Nanobody substitutions against an Actinomycetes lipoprotein

The target is a lipoprotein from Actinomycetes: MAKILTHPAAAAALLAALAVSAPATASAAPADTSSAATSCYGGAVTVSYGDAVEFGPYTTTSRCADINLRMISGDAEFVWACVKFVRVGECNYWTKVGRSWKTIATDVKDGSKFTMPLGVDLEGASARVQIAF

The starting nanobody, numbered sequentially along the chain: EVQLVESGGGLVQAGGSLRLSCVASGISSSSPLMAWYRQPPGNERDWVATILGYIAFYADSVKGRFTVSRDNAKNTLYLQMNSLEPEDTATYYCWDHENDIWGQGTLVTVSS

Modelled complex:
């Protein structure tokens, strides 16, 4: 029956522990501030272009079916990124990414190790990005 | 209209070096994203290296052996290839990503 919900007893326990066996019916009030890394985008990592230009290595998870990227701040209009899986050692393809989430690799097995070359199209521009995997 | 012309290919012994050039002509002189690709005989085109502005990225198979650079005053992209191996035998193409323009290619043959 689709009515089965997790019912953690303590107020803190309502947040997480028993999601395995029952759905939650919690009212929206306390706002589950667990912007929890349980979702694909909720688990995103933030990095800044300029601290490095190739980021990782990272390992993909079951949280995301794909590898996704967005720019969250900076004076660059766009960033360019590719996914370089460690097993292959080659960029898949270069994707132009703005401030909306965009898929930069599809058909990704969970547990795949990769790095992400990252660049900007304007010399000297800054960018901060989120990577979800 | 923009054209890309590669040069510098040829026959070289394993362990040798070559420098490829890609000269852009026409109006596109400031494309920030340029790349080198190669197509081994009978195979698909493979990524070799990308330059974004002045920052270069490399395929693992060429990292440490190949160097990309550019001279924007001459509208020229370079690929310095050192410690060449027979597996580097391919036609090398430069690519202007922004304009989606490819050069005609220059053949590099590396003999044992």

All structures and outcomes here come from computer prediction, with no assay behind them.

1. The first mutant changes L to I at position 52, in CDR2, where the leucine rests against the target's W80 and G119. What this produces is much tighter predicted binding, and the mutant becomes the current lead. The isoleucine keeps W80 and trades G119 for target W94. Since the two side chains are equal in size, shape is the likely reason: branching next to the backbone seems to suit a site between two tryptophans.

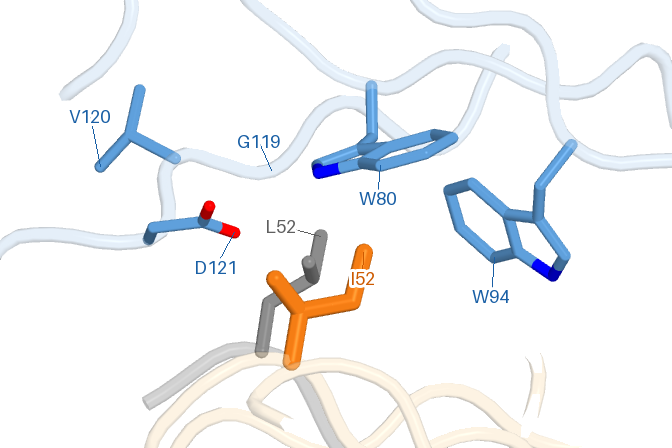
L to I at position 52 near target W80, W94, G119, V120 and D121, with the old side chain gray, the new one orange and target residues blue. In every panel, a dashed line is a polar contact in that particular model; some don't hold up in repeat predictions, and the text doesn't count them.

2. Next is S to L at position 30, a CDR1 serine with no consistent target contact. Basically, this pushes predicted binding sharply downward, so the serine stays. The leucine finds no lasting partner either, although binder Y54 picks up target E123. The contacts don't explain the loss.

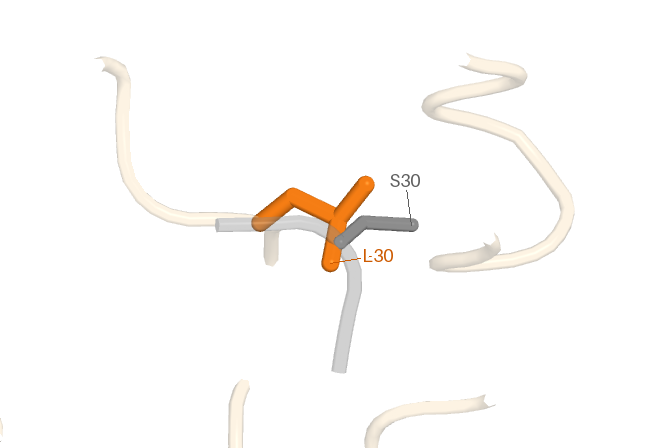
S to L at position 30, with no target residue near enough to draw.

3. This mutant has F to Q at position 57, where the CDR2 ring lies against target V53, W94, P117 and L118. In the prediction, the substitution hurts binding badly, and it is dropped. The mutant cannot be placed reliably on the target, so there are no new contacts to read. A flexible polar amide is probably a poor replacement for a flat ring on such a hydrophobic patch.

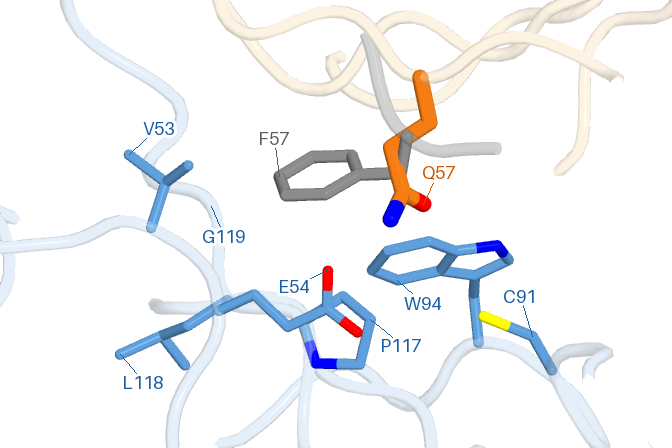
F to Q at position 57, with target residues including V53, W94, P117 and L118.

4. In CDR3, take H to Y at position 97, where the histidine touches target W80. So, this mutant versus the current lead: the mutant is predicted to bind more weakly, and histidine is retained. The tyrosine still meets W80 and adds a hydrogen bond to the backbone of target W94. The larger ring may carry a cost in fit, but the contacts show no clear cause.

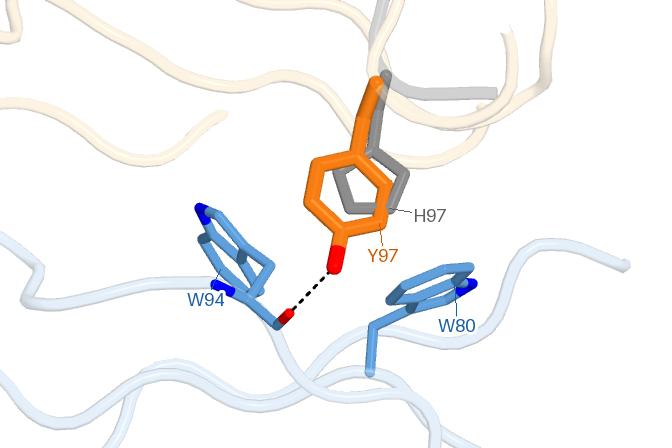
H to Y at position 97 beside target W80 and W94.

5. Let's talk about F to R at position 57, replacing the ring that covers target V53, W94, P117 and L118. It greatly hurts predicted binding and is not kept. As with glutamine, no trustworthy bound arrangement emerges. Arginine has plenty of bulk, but it would bring a charge onto a nonpolar surface and probably cannot reproduce the ring's packing.

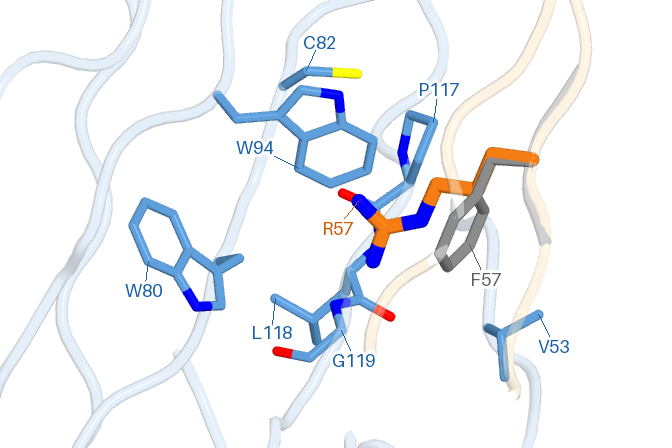
F to R at position 57, overlaid on the earlier design's pose, with target residues including V53, W94, P117 and L118.

6. Quick pass on T to K at position 50, where the CDR2 threonine both touches target W94 and hydrogen bonds to it: the substitution seems very damaging to predicted binding. The current lead stands. The mutant's position on the target is uncertain, and a plausible reading is that a long, charged lysine cannot fit where a compact hydroxyl-bearing residue sits against the tryptophan.

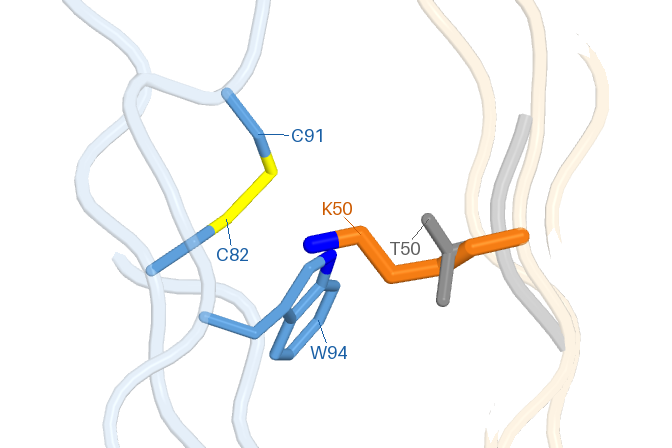
T to K at position 50, overlaid on the earlier design's pose, near target C82, C91 and W94.

7. Now comes Y to A at position 58, a CDR2 residue that hydrogen bonds to target K84 through its own backbone. What the alanine produces is weaker predicted binding, so it is set aside. The backbone bond survives, leaving the contacts with no explanation to offer. The ring may matter indirectly, by supporting this stretch of the nanobody.

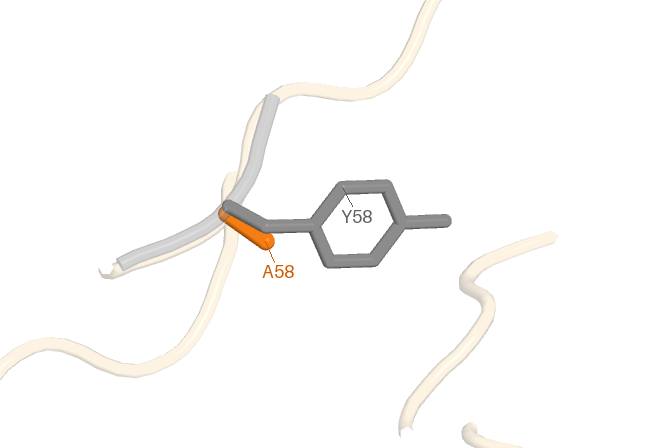
Y to A at position 58, with no target residue within drawing range.

8. The next substitution is I to T at position 55, where the CDR2 isoleucine leans on target V53. Basically, it drives modelled binding a long way down, and isoleucine stays. The threonine still reaches V53 and hydrogen bonds to target Y49. Elsewhere, binder Y54 gains target E123, and binder E98 gains target W80 and a salt bridge to target K96. However, binder W47 loses target E90 and C91, and binder D46 moves away from E90. The interface appears to shift, and the new polar contacts probably fail to repay the lost hydrophobic packing.

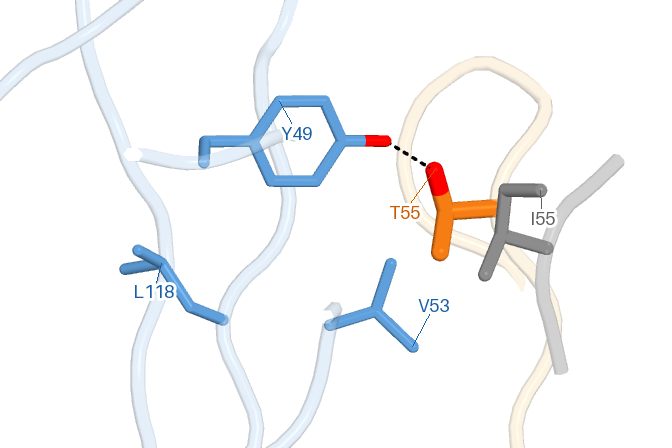
I to T at position 55 with target Y49, V53 and L118.

9. This mutant carries I to D at position 52, where the isoleucine contacts target W80 and W94. Evaluated computationally, it hurts binding severely and is discarded. No dependable pose is found. Burying a carboxylate against two tryptophans would be costly, and nearby target D121 could add repulsion.

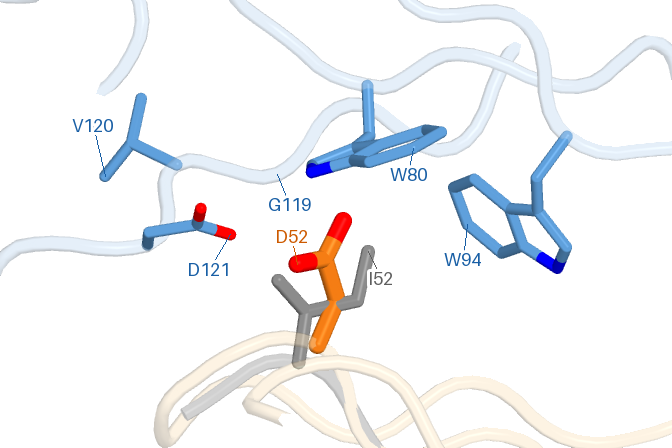
I to D at position 52, overlaid on the earlier design's pose, near target W80, W94 and D121.

10. Back in CDR1, we have S to P at position 31, a serine that makes no regular contact with the target. Against the current lead, the mutant is expected to bind more weakly, so it goes no further. The proline makes no regular contact either. It may restrict the loop unfavorably next to binder P32, though the contacts cannot confirm that.

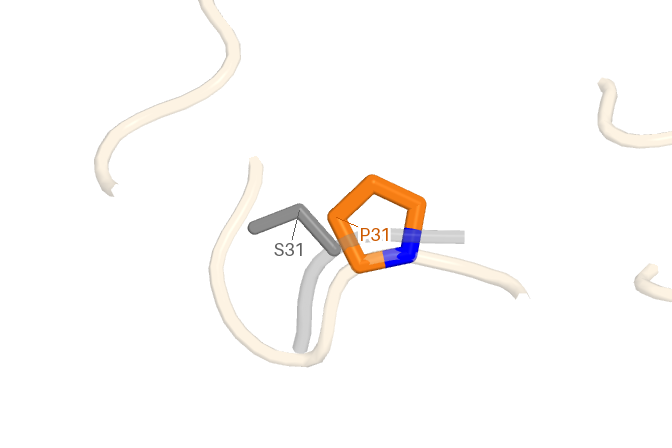
S to P at position 31, with no target residue close enough to show.

11. Consider I to M at position 52, again replacing the side chain that meets target W80 and W94. It hurts predicted binding considerably, and isoleucine remains. The methionine keeps W80 but leaves W94, reaching instead toward target G119, V120 and D121. Binder H97 picks up packing and a hydrogen bond at W94, while binder K63 loses its salt bridge to target E54. Like the original leucine, methionine touches G119 and misses W94, which suggests that hydrophobicity is not enough without the right shape.

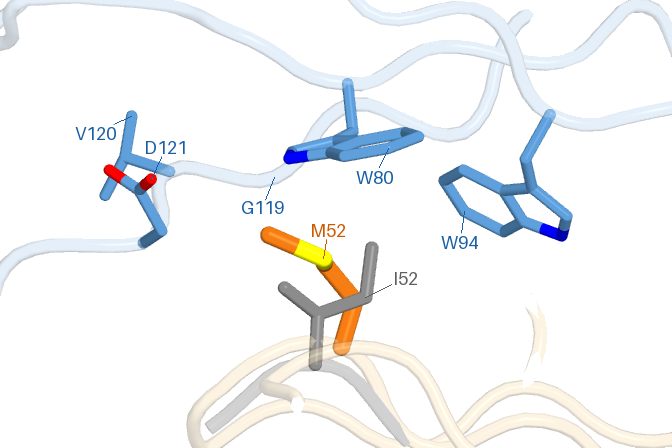
I to M at position 52 among target W80, W94, G119, V120 and D121.

12. A quick look at F to V at position 57, the ring lying on target V53, W94, P117 and L118: predicted binding seems to suffer heavily. The substitution is dropped, and the prediction settles on no convincing pose. Valine is nonpolar but probably too small to span the patch. Taken with glutamine and arginine, this points to a need for a broad aromatic face.

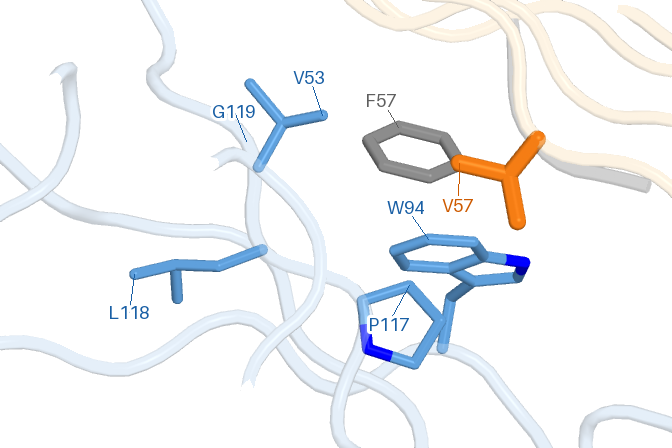
F to V at position 57 with target V53, W94, P117, L118 and G119.

13. Next is G to R at position 53, a CDR2 glycine that only grazes target D121. What this gives is tighter predicted binding, and the mutant takes over as the current lead, carrying I52 with it. The arginine lies along D121, forms a salt bridge with it and hydrogen bonds to its backbone. Binder H97 also gains a hydrogen bond to the backbone of target W94. A long, positive side chain likely suits this acidic target loop, which glycine left almost unused.

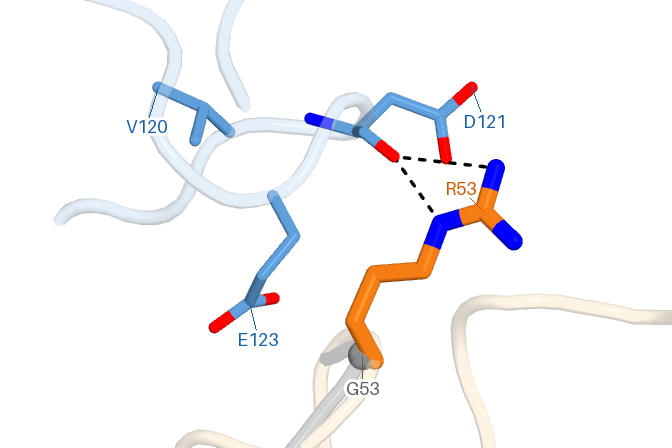
G to R at position 53 near target V120, D121 and E123.

14. This mutant has Y to F at position 58, whose backbone bonds to target K84. Basically, predicted binding goes nowhere, and the current lead keeps its tyrosine. The backbone hydrogen bond is unchanged. Set beside the alanine mutant, this suggests that the ring is useful while its hydroxyl is dispensable.

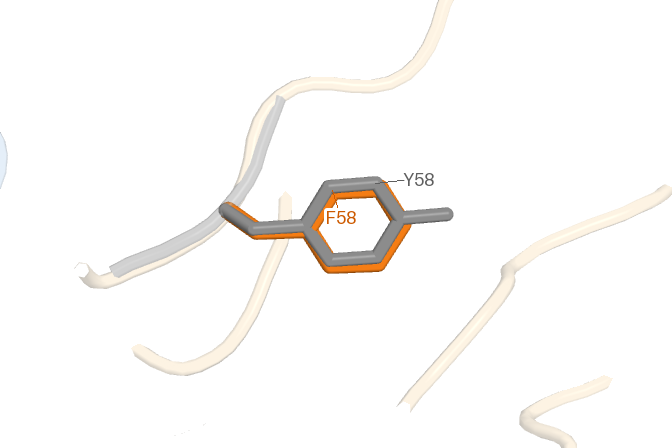
Y to F at position 58, with no target residue near enough to appear.

15. Here the substitution is I to L at position 52, swapping the residue that contacts target W80 and W94 for the original one, now with binder R53 alongside. In the model it hurts binding greatly, so isoleucine is kept. Leucine again touches W80 and G119 and misses W94. Binder P32 also loses target D121, while binder Y54 gains target E123. The preference for isoleucine thus holds with either neighbor, supporting the idea that its shape fits the tryptophan pair.

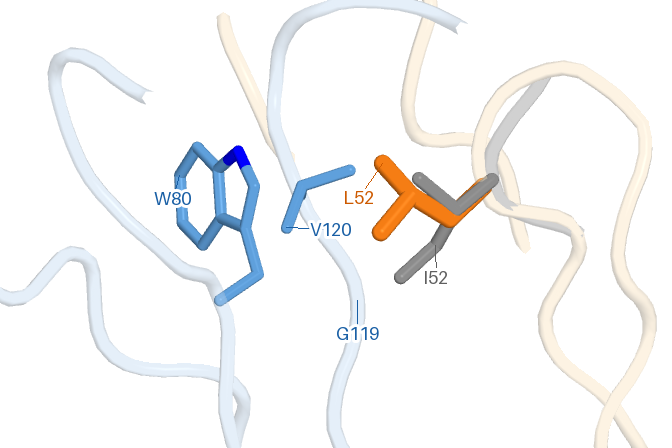
I to L at position 52, with the old binder overlaid on the new pose, near target W80, G119 and V120.

16. Now take F to Y at position 57, where the ring in the current lead touches target V53, W94 and P117. Head to head, the mutant is predicted to bind more tightly, and it becomes the current lead. Tyrosine keeps all of that packing, contacts target L118 and hydrogen bonds to its backbone, although binder H97 loses its bond to W94. The likely advantage is that tyrosine preserves the ring that glutamine, arginine and valine lack, while adding a hydroxyl within reach of a backbone partner.

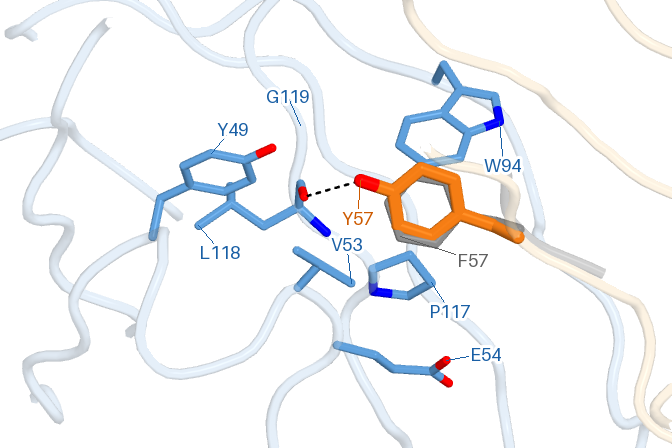
F to Y at position 57, with target residues including V53, W94, P117 and L118.

17. Let's talk about P to I at position 32, where the CDR1 proline rests on target D121. It leaves predicted binding about the same, and the proline is retained. The isoleucine also touches D121, while binder I52 loses its own contact with that residue. Either nonpolar side chain seems adequate here.

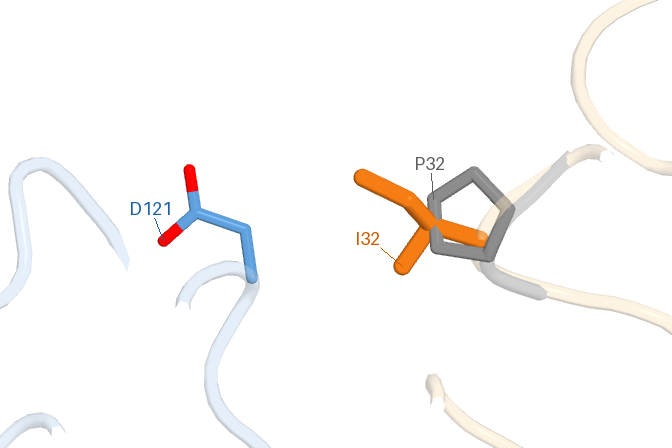
P to I at position 32 beside target D121.

The best design overall is the mutant from paragraph 16, which combines L to I at position 52, G to R at position 53 and F to Y at position 57. It has a confidently modelled interface and is predicted to bind far better than the starting nanobody.

Its sequence: EVQLVESGGGLVQAGGSLRLSCVASGISSSSPLMAWYRQPPGNERDWVATIIRYIAYYADSVKGRFTVSRDNAKNTLYLQMNSLEPEDTATYYCWDHENDIWGQGTLVTVSS

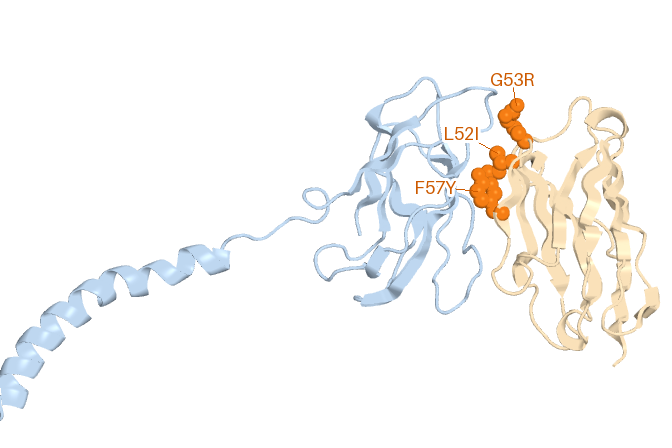
The whole final complex, with the target pale blue, the binder pale orange and side chains that differ from the start shown as orange spheres.

For this target, the predictions favor a CDR2 closely fitted to the hydrophobic surface formed by target W80, W94, V53, P117 and L118. On the binder, that means isoleucine at 52 against the tryptophans, compact threonine at 50 bonding to W94, nonpolar isoleucine at 55 on V53, and an aromatic ring at 57, preferably tyrosine to reach the L118 backbone.

At the acidic loop alongside, they favor arginine at binder position 53. Its salt bridge is to target D121 when first introduced and to target E123 in the final design, so the exact partner is less certain than the charge match. Binder position 58 does best with a ring, and position 32 accepts proline or isoleucine. Binder L33 and H97 add packing on target W80, and histidine is preferred to tyrosine at 97. In the framework, W47 meets target E90 and C91, while D60 and K63 pair with target K84 and E54 respectively, though none of these framework residues was varied.

The predictions argue against charged residues at binder positions 50, 52 and 57, leucine or methionine at 52, threonine at 55, and losing the ring at 57 or 58. They also favor keeping the serines at 30 and 31, despite their lack of steady target contact. An added hydrogen bond is no guarantee of a predicted gain, and seems most useful when the existing packing stays intact.